# Recognizing a mixed polar and nonpolar surface on a PemK/MazF toxin

A surface that mixes charges, exposed backbone and hydrocarbon poses a difficult chemical problem: a binder must cover the nonpolar parts while replacing the water it strips from the polar ones. The type II toxin-antitoxin system PemK/MazF family toxin of Lacticaseibacillus paracasei presents such a surface, here approached by a 91-residue helical minibinder.

Target sequence: MIKSNFSVPLPGQIYKFDTTSSSKAGHEQMGYRPQLVISVESKNRITGVVSCLPITSRDHGYPSHIALPDGLTIKGFIETEHVNTYDLQFRQAKLVGDVPPEVLEQARRYVALSLGIA

Starting binder: GRRPFEELAREFREAARRFGDPRSSPEEQREALERIERARREMIPHLAELEPFAAAEMSRVLRSPPGLASILEANELIEVYFVLMERRRRQ

Folding the sequences together gives this model.
């Protein structure tokens, strides 16, 4: 189990993993939503902690949400207001897709706006 | 002399905040972007302190066209710089 055995997550990739720390998820889908990687490769490689945005299947209509274009493996809406950080290797995350560069750029712009870019 | 990286990072973050503020006028946004560009350009000589891969990635991001997405990327690489410098101090 060496760090070099886990491929460094790249911005634009979509991973699936359990984001909860609780075994009481019950019978419902809990914390298994696809996560879009938005942090740069150097941060992911050097810190081991990756910034992600969840993708939801529900269209809530919030202005902070970005609809994924048709034709992608993963469907849904990027929740740009819910940035979180994860150790994807520790969580045994599985690569399940990616987004076009223009979608990644849009997601990063929305995150930057919501943070007041500090 | 060159300004310290910590000072450039502070100026970058302050200017980025003004650039992203919805209350900023187009003129204020233009001025903030100019400050962002200056800070980014002045950060480039400091990249010699990084290992080659991180330095190359940071150089590409700092030289890319300015915009909110590239500003976010630059802010993440500023974090990388401080993480690496902190690790060096602990050795």

All structures and binding effects are predictions from modelled interfaces, and none is measured.

The site has two parts. Target residues Ile38 to Thr47 run from a loop into a helix, while Glu105 to Ala118 form a helix and the chain's tail. The binder meets them mainly with helices 3 and 4. Every edit is made in the binder and compared with the current lead, the best design so far, initially the starting one.

## 1. Glu76→Pro/Val83→Ala

When Glu76→Pro/Val83→Ala is introduced into the current lead, predicted binding is greatly weakened. No reliable complex emerges. Glu76 normally hydrogen-bonds to the backbone of target Val40 and lies against Ser39 and Lys43, whereas Val83 only grazes Ile46. Proline cannot make that bond and may distort helix 4, making it the likelier cause.

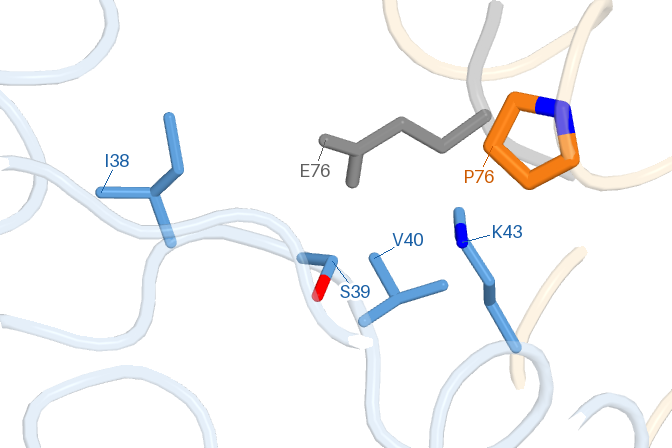
Glu76→Pro near target Ser39, Val40 and Lys43, with the old side chain gray, the new one orange and target residues blue. Each close-up shows one of several predicted models, with close polar atoms joined by dashes; a bond that most other predictions lack is treated as absent in the text.

## 2. Glu57→Leu

If Glu57→Leu is applied to the binder, predicted binding falls sharply. The model cannot place the variant with confidence. Glu57, on helix 3, hydrogen-bonds to the backbone of target Glu41 and Ser42 and to the Ser42 side chain. Leucine removes the like-charge pairing with Glu41 but forms none of these bonds, which apparently matter more.

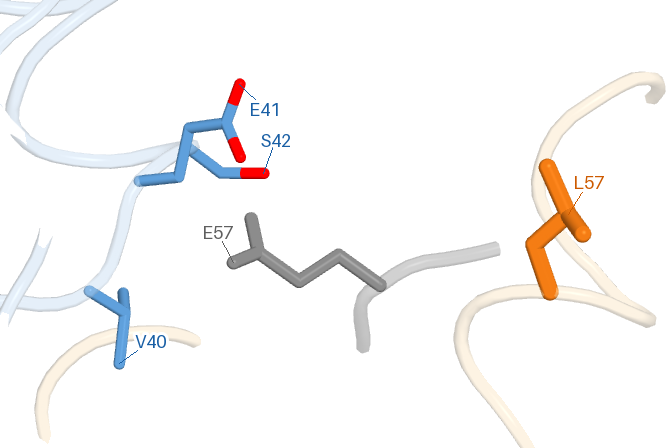
Glu57→Leu, laid onto the earlier design's pose, beside target Val40, Glu41 and Ser42.

## 3. Glu57→Asp/Glu76→Gln

Once Glu57→Asp/Glu76→Gln is made, the binder is expected to grip the target far more loosely than the current lead does. Its placement becomes uncertain. Both original glutamates bond to the backbone of target residues 40 to 42. Aspartate shortens one and glutamine neutralizes the other, and either change could be responsible.

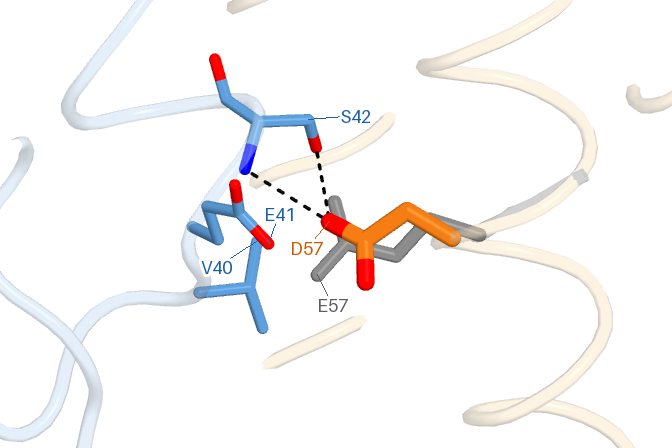
Glu57→Asp beside target Val40, Glu41 and Ser42.

## 4. Arg13→Tyr/Glu57→Val

In the Arg13→Tyr/Glu57→Val variant, predicted recognition of the target is much poorer. No dependable binding mode appears. Arg13, on helix 1, originally rests against target Ala118. Valine, like leucine, cannot supply the hydrogen bonds of Glu57, which could explain the loss without any contribution from tyrosine.

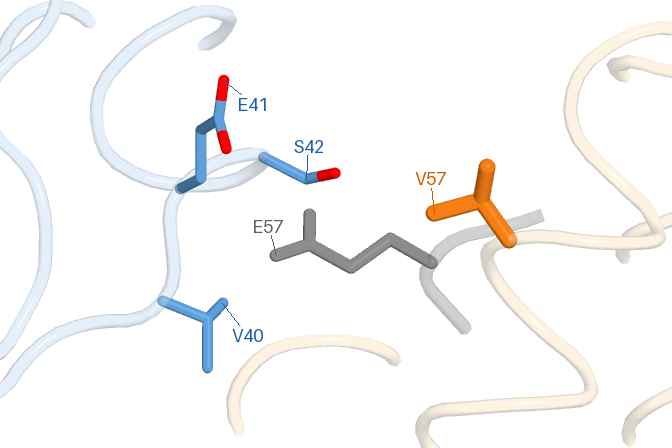
Glu57→Val, superimposed on the earlier design's pose, near target Val40, Glu41 and Ser42.

## 5. Glu57→Lys/Arg87→Trp

The Glu57→Lys/Arg87→Trp variant is built from the current lead, and is predicted to be much the weaker binder. The model settles on no convincing arrangement. Lysine might seem a match for target Glu41, but it cannot accept hydrogen bonds as Glu57 does. Tryptophan meanwhile replaces an arginine that bonds to the backbone of target Ile46, so both edits may cost.

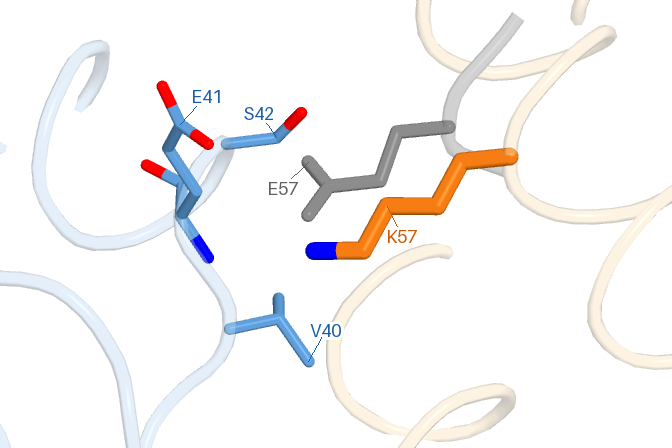
Glu57→Lys, placed on the earlier design's pose, with target Val40, Glu41 and Ser42.

## 6. Gly20→Ala/Ala69→Ser

If the binder is edited by Gly20→Ala/Ala69→Ser, it is predicted to bind more strongly. Gly20 has no steady target contact, whereas Ala20 touches target Leu113 and may also stabilize helix 1. On helix 4, Ala69 simply rests against target Glu105 and Arg108, while the serine hydroxyl hydrogen-bonds to Glu105. Either edit could account for the gain, and both enter the current lead.

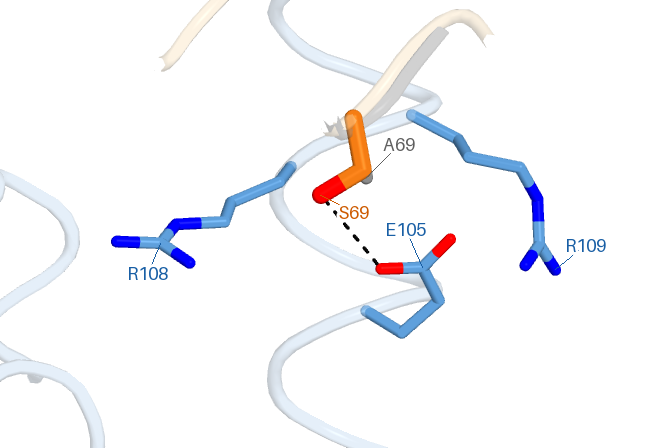
Ala69→Ser among target Glu105, Arg108 and Arg109.

## 7. Leu68→Ala/Glu73→Asp

When Leu68→Ala/Glu73→Asp is introduced, predicted binding is severely weakened. The complex is no longer well defined. Leu68 covers target Arg109, Ala112 and Leu113, a patch probably too broad for alanine. Glu73 lies against target Val40 and forms a salt bridge with Arg108, so shortening it may add to the loss.

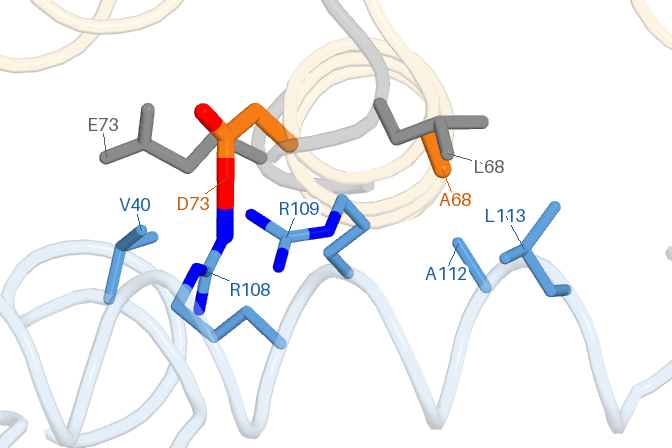
Leu68→Ala/Glu73→Asp with target Val40, Arg108, Arg109, Ala112 and Leu113.

## 8. Glu73→Asp/Glu76→Asp

If Glu73→Asp/Glu76→Asp is applied, predicted binding goes down. Asp73 keeps the salt bridge with target Arg108 but loses the accompanying packing against it. Asp76 retains the glutamate's contacts and adds a salt bridge with target Lys43. Elsewhere, binder Glu57 and Leu77 lose contact with target Val40, suggesting a looser fit that outweighs the new ion pair.

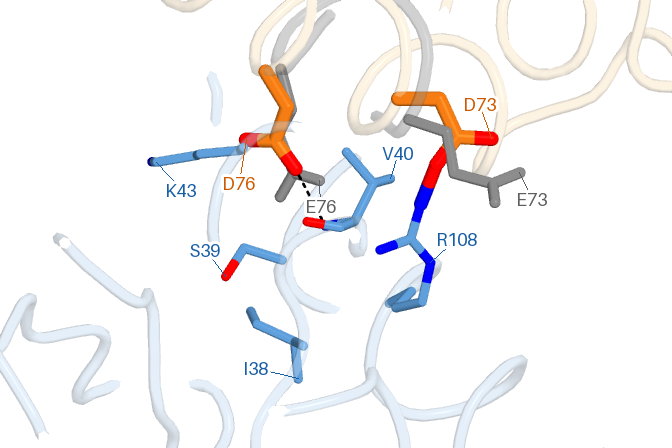
Glu73→Asp/Glu76→Asp beside target Ser39, Val40, Lys43 and Arg108.

## 9. Glu57→Asp/Ile71→Val

Once Glu57→Asp/Ile71→Val is made, the modelled grip is far looser than that of the current lead. Asp57 still bonds to target Ser42 but loses the Glu41 backbone bond and the contact with Val40. Position 71 only skims the target's tail end with either side chain, so the shorter reach at 57 is the more plausible cause.

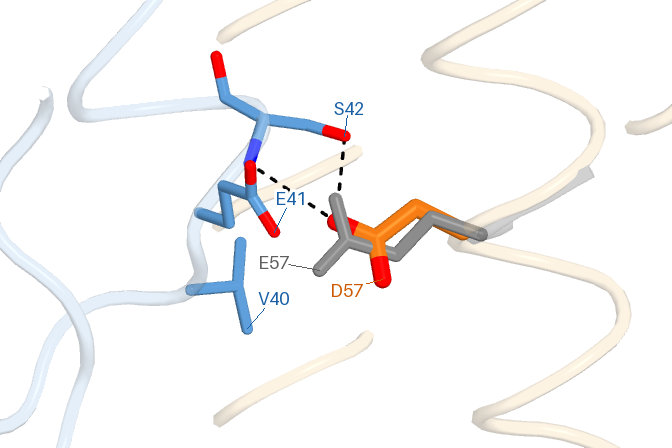
Glu57→Asp next to target Val40, Glu41 and Ser42.

## 10. Glu76→Asp

In the Glu76→Asp variant, predicted recognition is better. Aspartate keeps the bond to the target Val40 backbone and the packing against Ser39, Val40 and Lys43, and gains a salt bridge with Lys43. The shorter chain seems to position its carboxylate to serve both partners. Binder Ser69 now touches target Glu105 without hydrogen-bonding to it.

Asp76 joins the current lead. Its benefit alone points to Asp73 as the liability in trial 8.

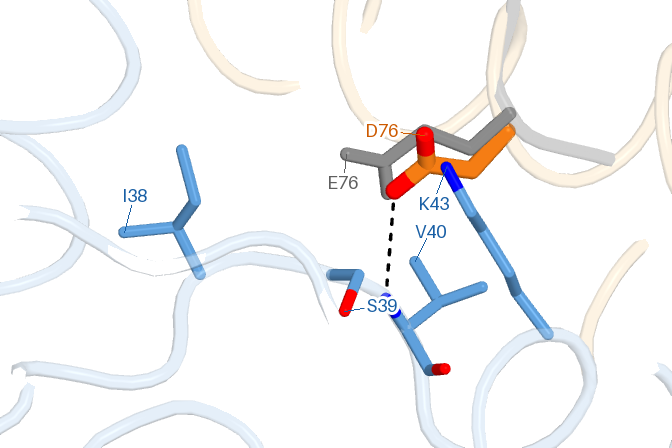
Glu76→Asp among target Ile38, Ser39, Val40 and Lys43.

## 11. Leu72→Ile

The Leu72→Ile variant, built from the current lead, is predicted to be the weaker binder. Both isomers sit against target Arg108, Val111 and Ala112, so the contacts do not explain the difference. Isoleucine branches nearer the backbone and may suit this space, or helix 4 itself, less well.

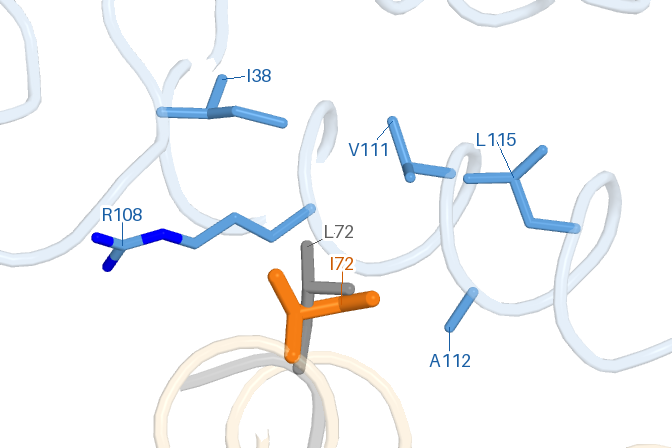
Leu72→Ile facing target Arg108, Val111, Ala112 and Leu115.

## 12. Ala54→Val

If the binder is edited by Ala54→Val, it is expected to bind much less strongly. Ala54, on helix 3, lightly touches target Ser42, Arg45 and Ile46. Valine makes firmer contact with Ile46, but binder Glu57 loses its bond to the target Glu41 backbone and its contact with Val40, and Phe53 leaves Glu41. The added bulk may displace helix 3.

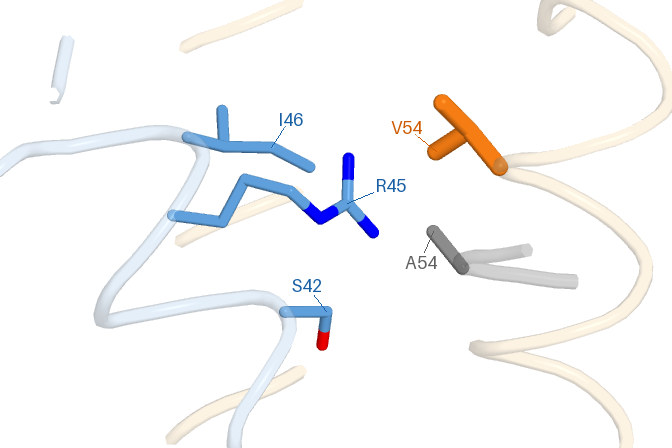
Ala54→Val near target Ser42, Arg45 and Ile46.

## 13. Ala20→His/Phe53→Gly

When Ala20→His/Phe53→Gly is introduced, predicted binding is essentially unchanged. Glycine gives up the ring's packing against target Glu41 and Arg45, while histidine reaches target Ala118 from a position that was only brushing the surface. Either the ring contributes little or gains elsewhere offset its removal. Neither edit is kept.

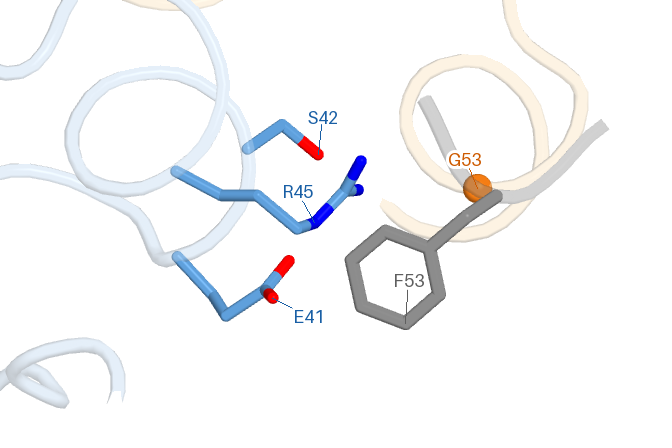
Phe53→Gly beside target Glu41, Ser42 and Arg45.

## 14. Glu57→His

If Glu57→His is applied, predicted binding drops steeply. No trustworthy complex results. Histidine can hydrogen-bond, but its rigid, largely neutral ring probably cannot reproduce the carboxylate's bonds to target Glu41 and Ser42. Polarity alone appears insufficient.

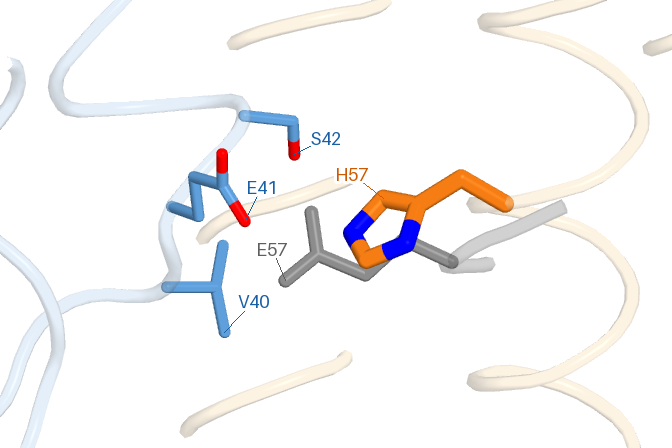
Glu57→His with target Val40, Glu41 and Ser42.

## 15. Val61→Leu/Val83→Ala

Once Val61→Leu/Val83→Ala is made, the binder is predicted to grip more tightly than the current lead does. Position 61, on helix 3, has no steady target contact before or after. Val83 grazes target Ile46 and Thr47, and Ala83 only Thr47, while binder Glu51 gains contact with Ile46.

These small changes do not clearly explain the gain, although both new residues favor helices more than valine does. The pair passes into the current lead, and its success strengthens the case against proline in trial 1.

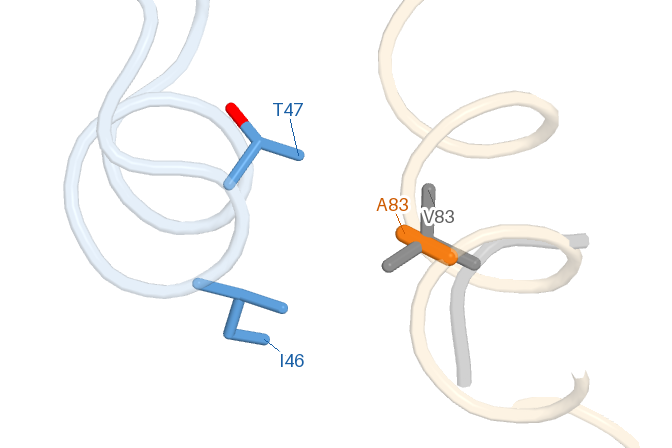
Val83→Ala near target Ile46 and Thr47.

## 16. Glu57→Asp

In the Glu57→Asp variant, predicted recognition is much poorer. Aspartate retains the bond to the side chain of target Ser42 but loses both backbone bonds and the Val40 contact. Binder Glu51 also loses a salt bridge with target Arg45. With charge preserved and no accompanying edit, this trial indicates that the carboxylate needs glutamate's full reach.

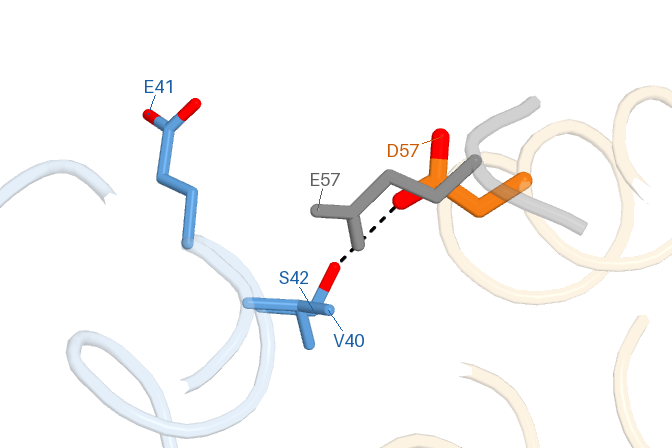
Glu57→Asp facing target Val40, Glu41 and Ser42.

## 17. Ala20→Tyr/Glu57→Gln

The Ala20→Tyr/Glu57→Gln variant, derived from the current lead, is by far the weaker binder in the prediction. Tyrosine loses the contact that Ala20 now makes with target Ala118. Glutamine has glutamate's length, yet keeps only the bond to the target Ser42 side chain. This suggests that the backbone bonds also need a charged acceptor, though tyrosine may share the blame.

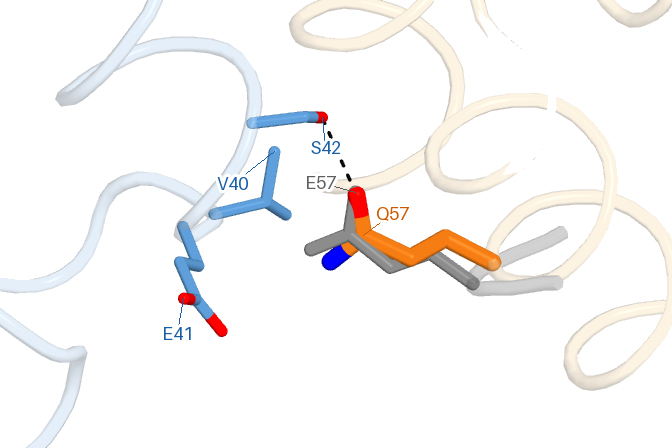
Glu57→Gln alongside target Val40, Glu41 and Ser42.

## 18. Glu73→Asp/Asp76→Glu

If the binder is edited by Glu73→Asp/Asp76→Glu, it is expected to bind far less strongly. Asp73 keeps its salt bridge with target Arg108 but no longer lies against that residue or Val40. Glu76 still bonds to the Val40 backbone but leaves Ser39 and Lys43 and pairs with Arg108 instead. The two acid lengths are evidently not interchangeable between these positions.

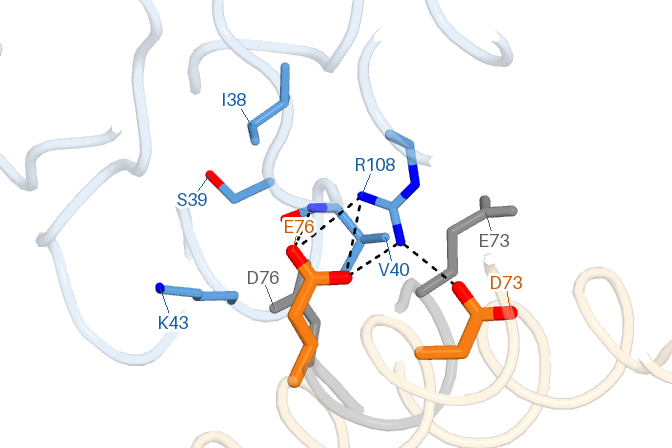
Glu73→Asp/Asp76→Glu with target Ser39, Val40, Lys43 and Arg108.

## 19. Ala54→Val

When Ala54→Val is introduced into the current lead, which now carries Leu61 and Ala83, predicted binding is again greatly weakened. Valine adds only a glancing contact with target Ile46 to alanine's light touch on Ser42. Binder Glu51 loses its hold on target Arg45 and Ile46, and Phe53 again leaves Glu41. As in trial 12, extra bulk here seems to unseat neighboring residues.

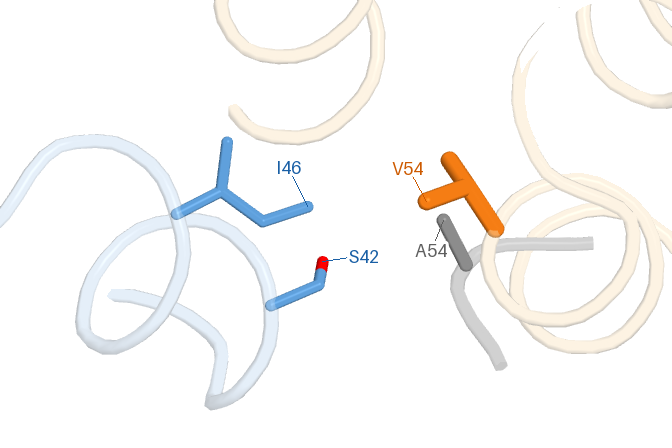
Ala54→Val beside target Ser42 and Ile46.

## The resulting design

The best design is that of trial 15, carrying Gly20→Ala/Val61→Leu/Ala69→Ser/Glu76→Asp/Val83→Ala. It is predicted to bind far better than the starting design, and its interface is modelled with confidence.

Final binder: GRRPFEELAREFREAARRFADPRSSPEEQREALERIERARREMIPHLAELEPFAAAEMSRLLRSPPGLSSILEANDLIEVYFALMERRRRQ

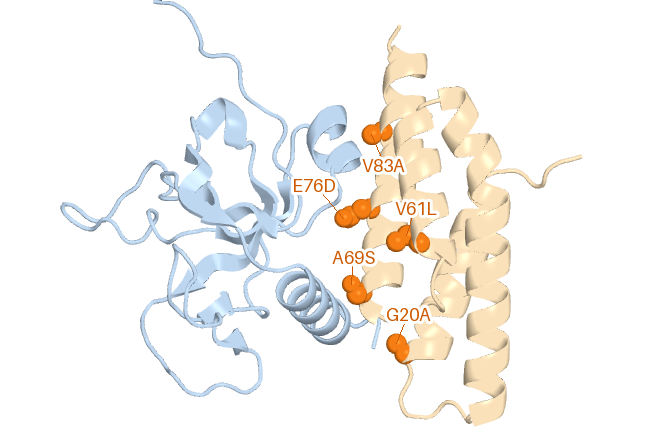
The whole final complex, with the target pale blue, the binder pale orange and side chains that differ from the start shown as orange spheres.

## What this target asks of a binder

The predictions favor carboxylates of particular lengths. Binder position 57 needs glutamate, which bonds to target Ser42 and to the backbone at the start of the target's short helix; every variant that replaces it fares far worse. Position 76 prefers aspartate, which engages both the target Val40 backbone and Lys43. Position 73 appears to need glutamate, which packs against target Val40 and Arg108 as well as pairing with the arginine.

On the target's other helix, the predictions favor leucine over isoleucine at binder position 72, and probably a full-sized nonpolar side chain at 68 to cover target Ala112 and Leu113. Binder Glu51, Leu77, Glu79, Val80, Leu84 and Arg87 complete the interface, though none is tested alone. Ala20 with Ser69, and Leu61 with Ala83, are supported only as pairs, while Phe53 may be dispensable.

The modelled outcomes argue against added bulk at binder position 54, proline at 76, and removing Glu57 merely because it lies near target Glu41. Even an edit that conserves charge must be judged by where it places that charge.